Student: The target is an Imm1 family immunity protein from Mesorhizobium: MSHPNFIVRAVIDDWHGNLLSDEEVLVPSIEVISDLVGLLNADDRTIVSLFGRNGSSLTIGGGGDRYIVFVSTPDENLWNLTSERSETEKNIVLKIGGQEGDFSTRQIIDRTLAMYAIRSFFTDGTLQPADRWEKQT

The starting antibody Fv is: VH: QVQLVQSGAEVKKPGASVKVSCKASGYYFDDSSTHWVRQAPGQRLEWMGDIDIFDDSTGYNQKFKGRVTITRDTSASTAYMELSSLRSEDTAVYYCARLWLYVLASWGQGTLVTVSS VL: DIVMTQSPLSLPVTPGEPASISCRSRQSLLDIQGNSRLAWYLQKPGQSPQLLIYKASKRFSGVPDRFSGSGSGTDFTLKISRVEAEDVGVYYCFQYLEDPLTFGGGTKLEIK

Folding the sequences together gives this model.
Amino acid sequence: MSHPNFIVRAVIDDWHGNLLSDEEVLVPSIEVISDLVGLLNADDRTIVSLFGRNGSSLTIGGGGDRYIVFVSTPDENLWNLTSERSETEKNIVLKIGGQEGDFSTRQIIDRTLAMYAIRSFFTDGTLQPADRWEKQT
Amino acid sequence: QVQLVQSGAEVKKPGASVKVSCKASGYYFDDSSTHWVRQAPGQRLEWMGDIDIFDDSTGYNQKFKGRVTITRDTSASTAYMELSSLRSEDTAVYYCARLWLYVLASWGQGTLVTVSS
Amino acid sequence: DIVMTQSPLSLPVTPGEPASISCRSRQSLLDIQGNSRLAWYLQKPGQSPQLLIYKASKRFSGVPDRFSGSGSGTDFTLKISRVEAEDVGVYYCFQYLEDPLTFGGGTKLEIK
């Protein structure tokens, strides 16, 4: 069974040392997107990019039930998905796009919230839950 | 670790029904469809159908039209396949399998269903 | 239904020797991206099928590199470079391009 699908293309990275070889799936199902997210390991598979038909994109980085999620909208704005309102001083190190980054705990998204956001984006490109998306300045 | 554990073997008479369960663990059951495949003795594997994760709609092999019902209980991480109006040629091992990247990657241990008078 | 035909039906092999199994589909298995939606399974005696190869040539996680798949469209080959005793069983090709999903008739690999 096919469903309305806002996402027209998905890409996952595949690192071999310092060489990048990515993989592409055209018109992916939600199941395949979930499987691609499951391949993320914060090592040689660090990013899944989902491209919407209106030119927006959603990026999931990380692995091991710790993800960074953000959306680029066609008007050139970035929106970050946040977990909780509280922060700690202790950063979490994640390898994203083949590079280590430091992230606050507020930026770290578990799989359940990540997949909820992905399902909304997949359906019609909406950013849900609306109160968890913050515009990057 | 991905696991699919099926219910035990069954012996049935012609005309009866059988319902096989398949309990999943080690993956997000809600995000993966479950497919059913059978294998009669000495025969090739034969796809029976699946259940869609988005709306629970089902796809069935036309060969089993009207006799197969596939369902799932997401709270129990369990899929079910029911085959009705059993015939002796329905004697087979019935497998559940998880769809992964469009292919059936992880399989249950199989359930032998024997149909005899 | 997409008919899948395998040969040979039975393949006796001396340990350490190569083996080659053929699969042919009546219709092209190419998807819109140009990938062949063809998989290979091994069913060892008394066991459920286990995935070896998908996309005609990609090895599934944990599958030894002595297994390789090749071919595109309608003609496909599974090769085992050096057969080991644990490779005994029935090999099936499988198309996942369209419903109903269909398997080949199987190739029984035996040690002689």

Where do they meet?

Tutor: Mainly along the target helix spanning Ile30 to Leu39, flanked by the strand around Val25, the loop around His3 and the helix bearing Arg119. Antibody residues carry H: or L: for heavy or light chain, target residues have no prefix, and numbering is sequential along each chain. All structures and effects on binding here are computed, not measured.

Student: What does the first round, H:Asp30Tyr + H:Asp31Tyr, do?

Tutor: It is predicted to impair binding greatly. In CDR-H1, H:Asp31 forms salt bridges with Arg111 and Arg119, while H:Asp30 grazes Arg119. The variant cannot be placed reliably, perhaps because it loses negative charge facing those arginines.

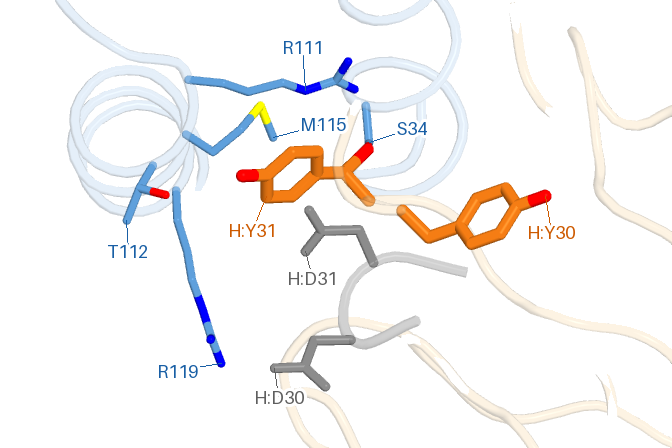
H:Asp30Tyr and H:Asp31Tyr near Arg111 and Arg119, with old side chains gray, new ones orange and target residues blue. Throughout, dashed lines are the polar contacts of just the one model drawn; the text follows the consensus of the predictions, so the two can differ.

Student: And H:Asp55Phe + H:Ser57Arg + H:Tyr102Trp?

Tutor: That ranks far worse, so the start remains the parent sequence. In CDR-H2, H:Asp55 only brushes His3 and H:Ser57 has no steady partner, while H:Tyr102 in CDR-H3 rests on Val32. With no dependable structure for the variant, the cause is unclear.

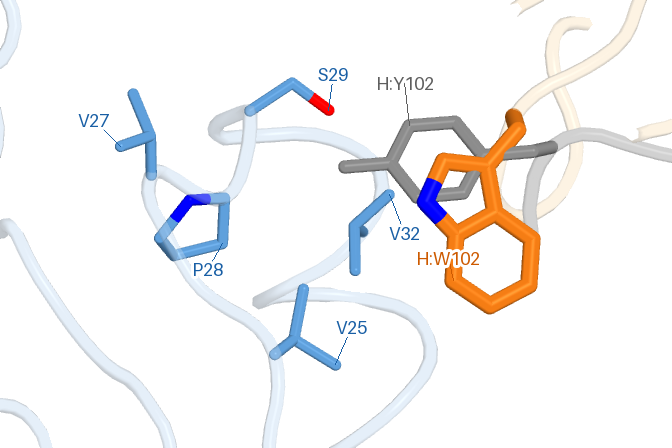
H:Tyr102Trp beside Val25, Pro28 and Val32.

Student: What about H:Tyr28Ser + H:Asp30Glu + H:Asp55Arg?

Tutor: This is expected to be a stronger binder and becomes the parent sequence. The longer H:Glu30 reaches Arg119 to form a salt bridge, and H:Arg55 hydrogen-bonds to Asn5. H:Asp31 gains packing on Ile30 and a backbone hydrogen bond with Glu31. These gains seem to outweigh the losses, which include the contacts of H:Tyr28 and H:Asp31 with Arg111, but no single edit can take the credit.

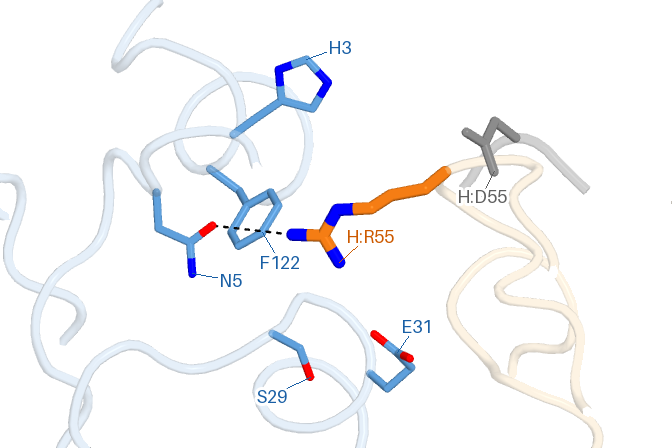
H:Asp55Arg near His3, Asn5 and Phe122.

Student: How does H:Ser32Ala + H:Phe54Asp + H:Tyr102Phe fare?

Tutor: It ranks much worse. H:Ser32 hardly meets the target and H:Tyr102 lies against Val25 and Val32, while H:Phe54 in CDR-H2 nestles among Ile30, Arg119 and Phe122. A charge on that largely nonpolar surface is a plausible problem, though the variant has no trustworthy pose.

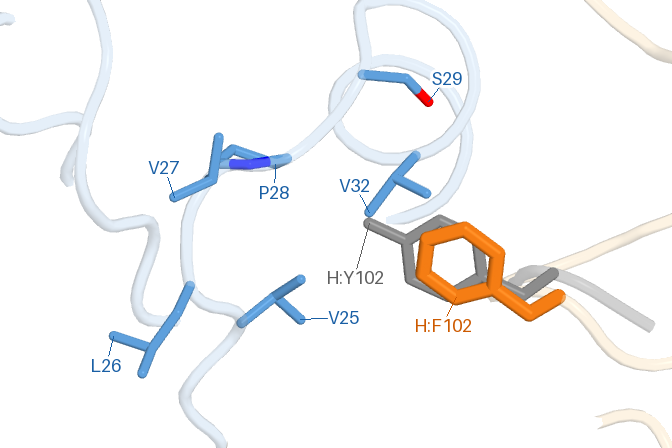
H:Tyr102Phe near Val25, Ser29 and Val32.

Student: And H:Tyr102Leu + L:Gln33Arg?

Tutor: The pair is predicted to impair binding. H:Leu102 keeps Val32 but loses Val25. In CDR-L1, L:Gln33 hydrogen-bonds to the backbone of Glu24 and Leu26, and arginine trades those bonds for a salt bridge with Glu24. The bridge from L:Lys58 to Glu23 also goes. An amide may suit this strand's backbone better than a charge does.

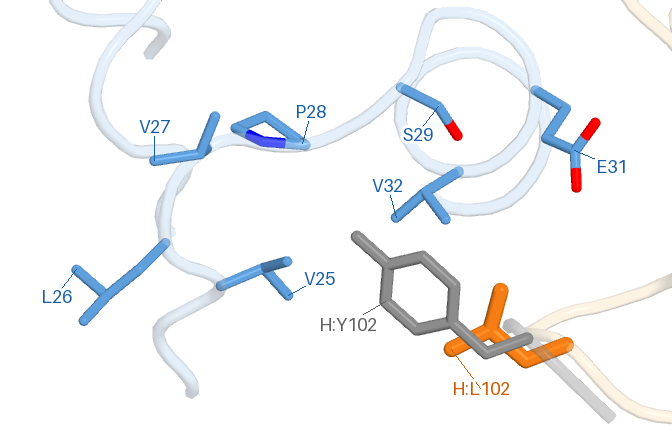
H:Tyr102Leu with Val25 and Val32.

Student: What happens with H:Asp31Ser + H:Ser33Tyr?

Tutor: A far weaker binder is expected. In the parent sequence, H:Asp31 pairs with Arg119 and H:Ser33 hydrogen-bonds to Glu31. The new arrangement is uncertain, but either lost charge or added bulk against the helix could be responsible.

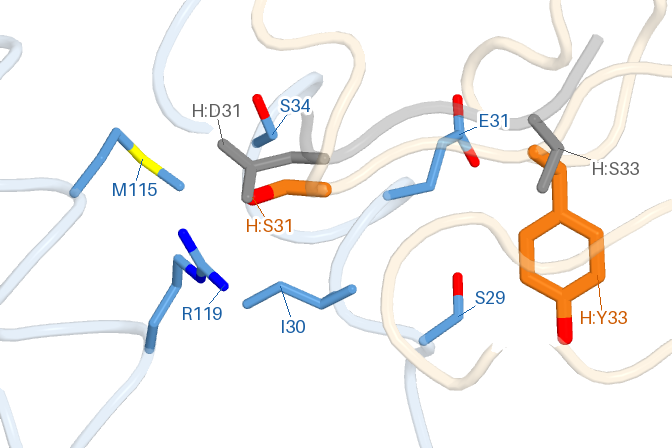
H:Asp31Ser and H:Ser33Tyr near Ile30, Glu31 and Arg119.

Student: What about H:Leu101Phe?

Tutor: It is predicted to improve binding and is carried forward. In CDR-H3, H:Leu101 lies against Asp35 and Leu36. Phenylalanine keeps those contacts and the backbone hydrogen bond to Asp35, and also reaches Val32 and Leu39. The larger ring probably covers the helix's hydrophobic face more fully, outweighing the loss of the L:Lys58 bridge to Glu23.

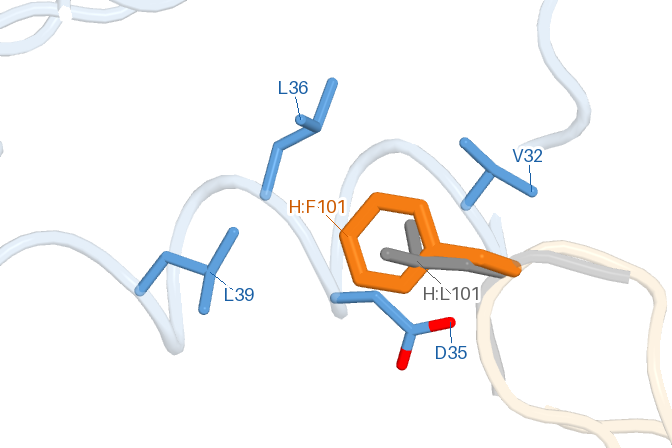
H:Leu101Phe against Val32, Asp35, Leu36 and Leu39.

Student: How about H:Ser28Arg + H:Asp31Phe + H:Phe54Lys?

Tutor: This round ranks far worse. H:Ser28 is peripheral, but the other edits remove an acid paired with Arg119 and the ring resting on Ile30 and Phe122. Either loss could matter, and the new contacts cannot be modelled with confidence.

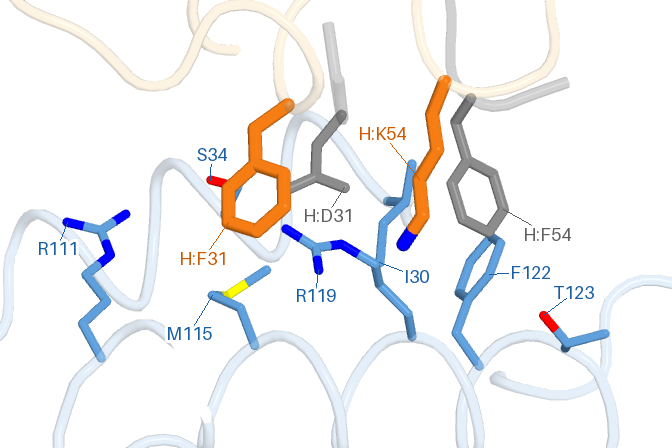
H:Asp31Phe and H:Phe54Lys laid onto the parent sequence's pose, near Ile30, Arg119 and Phe122.

Student: And H:Arg98Asn + H:Trp100Ile + H:Tyr102Phe?

Tutor: These CDR-H3 edits are predicted to impair binding severely. H:Arg98 forms a salt bridge with Asp35, H:Trp100 leans on that same residue, and H:Tyr102 covers Val32. No reliable pose emerges, possibly because two partners of Asp35 change at once.

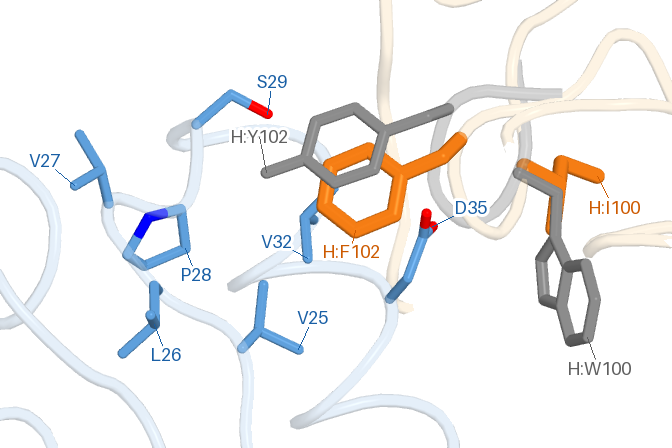
H:Trp100Ile and H:Tyr102Phe laid onto the parent sequence's pose, near Val32 and Asp35.

Student: What does H:Phe54Arg do alone?

Tutor: It is expected to give a much weaker binder. The ring that sits against Ile30, Arg119 and Phe122 is gone, and the variant's placement is uncertain. Arginine likely sacrifices hydrophobic packing while bringing a like charge close to Arg119. This also suggests that the earlier charged replacements here contributed to their rounds' outcomes.

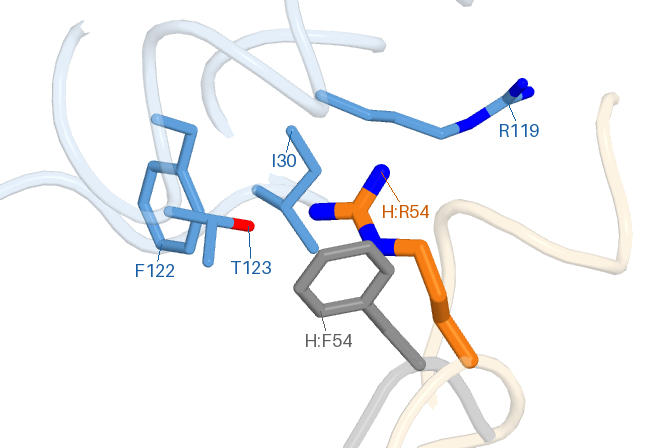
H:Phe54Arg laid onto the parent sequence's pose, beside Ile30, Arg119 and Phe122.

Student: What about H:Ser57Glu + H:Leu99Ala?

Tutor: It ranks better and becomes the parent sequence. H:Glu57 hydrogen-bonds to Ser2 and His3, where serine has no steady contact, and H:Arg55 settles against His3 and Phe122. In CDR-H3, H:Leu99 presses on Glu31, whereas alanine only skims it. Longer reach toward the loop or more room beside the helix could explain the gain.

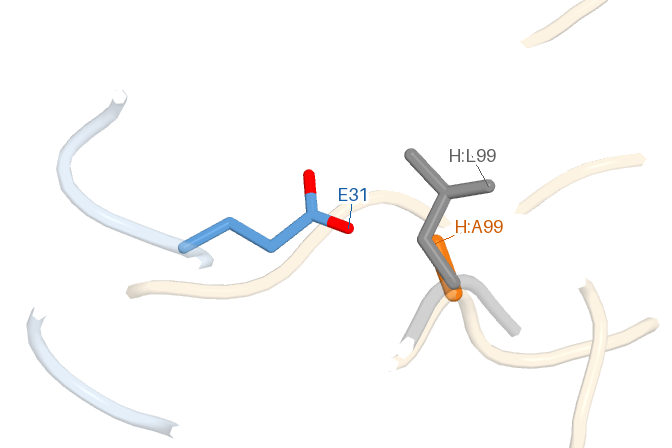
H:Leu99Ala next to Glu31.

Student: And H:Ser33Thr?

Tutor: This edit is predicted to improve binding, and it is kept. Its own contacts do not explain why, since threonine loses serine's hydrogen bond to Glu31. Elsewhere, H:Ala99 now packs against Glu31, the H:Phe101 backbone hydrogen-bonds to it, and L:Ile32 meets Leu26. The added methyl group may shift how the loops sit.

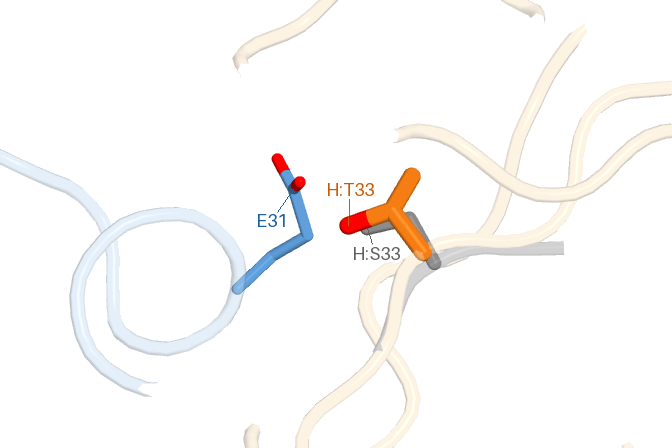
H:Ser33Thr next to Glu31.

Student: How does H:Ser32Gly + H:Phe54Tyr + H:Phe101Tyr fare?

Tutor: It ranks far worse, despite new hydrogen bonds. H:Tyr54 keeps the old packing and bonds to Thr123. H:Tyr101 bonds to Glu23 and reaches Val25, but leaves Leu36 and Leu39. H:Gly32, like serine, only grazes Glu31, though it may loosen the loop. Lost hydrophobic cover is a plausible cause, but the edits are not separated.

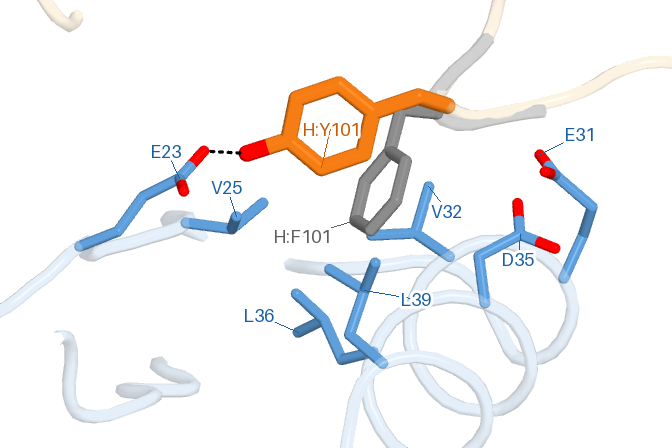
H:Phe101Tyr among Glu23, Val25, Leu36 and Leu39.

Student: And H:Asp31Ile + H:Phe101Leu?

Tutor: That is expected to be a far weaker binder. H:Ile31 touches Ile30 and Arg119 but lacks the salt bridge and the backbone bond with Glu31. H:Leu101 gives up Val32, Leu39 and its own backbone bond to Glu31. Hydrogen bonds from H:Thr33 to Glu31 and a restored L:Lys58 bridge apparently cannot compensate.

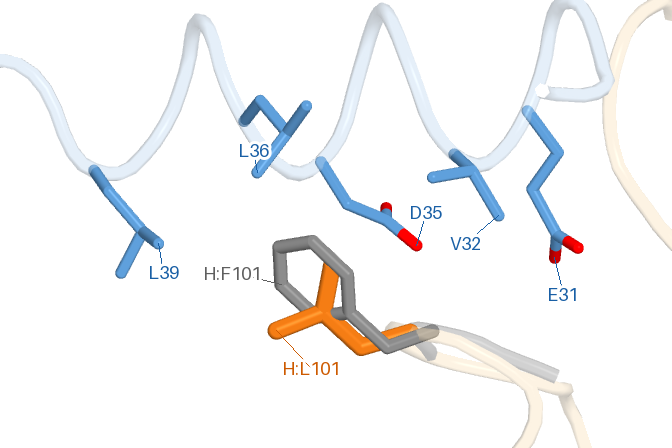
H:Phe101Leu against Val32, Asp35, Leu36 and Leu39.

Student: Which design is best overall?

Tutor: The one carrying H:Tyr28Ser + H:Asp30Glu + H:Ser33Thr + H:Asp55Arg + H:Ser57Glu + H:Leu99Ala + H:Leu101Phe. It ranks far better than the start, and its interface is predicted with confidence.

Its sequence is: VH: QVQLVQSGAEVKKPGASVKVSCKASGYSFEDSTTHWVRQAPGQRLEWMGDIDIFRDETGYNQKFKGRVTITRDTSASTAYMELSSLRSEDTAVYYCARAWFYVLASWGQGTLVTVSS VL: DIVMTQSPLSLPVTPGEPASISCRSRQSLLDIQGNSRLAWYLQKPGQSPQLLIYKASKRFSGVPDRFSGSGSGTDFTLKISRVEAEDVGVYYCFQYLEDPLTFGGGTKLEIK

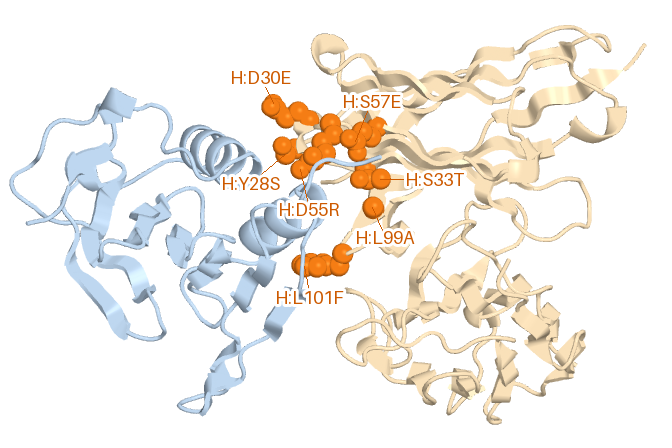
The final complex, with the target pale blue, the binder pale orange and side chains that differ from the start as orange spheres.

Student: So what does this target want from a binder?

Tutor: The predictions favor two nonpolar rings, each supported by a single-edit round: H:Phe101 on Val32, Leu36 and Leu39, and H:Phe54 among Ile30, Arg119 and Phe122. They also prefer H:Thr33 to serine beside Glu31, which the CDR-H3 backbone holds through hydrogen bonds.

On the less direct evidence of combined edits, they favor the acids H:Glu30 and H:Asp31 facing Arg119, H:Arg98 and H:Trp100 at Asp35, H:Tyr102 on Val32, and the L:Gln33 amide along the strand. H:Arg55, H:Glu57 and the small H:Ala99 belong to favorable combinations.

They argue against replacing H:Phe54 with a charged residue, removing the H:Asp31 acid, or trading the hydrophobic packing of H:Phe101 for an extra polar contact.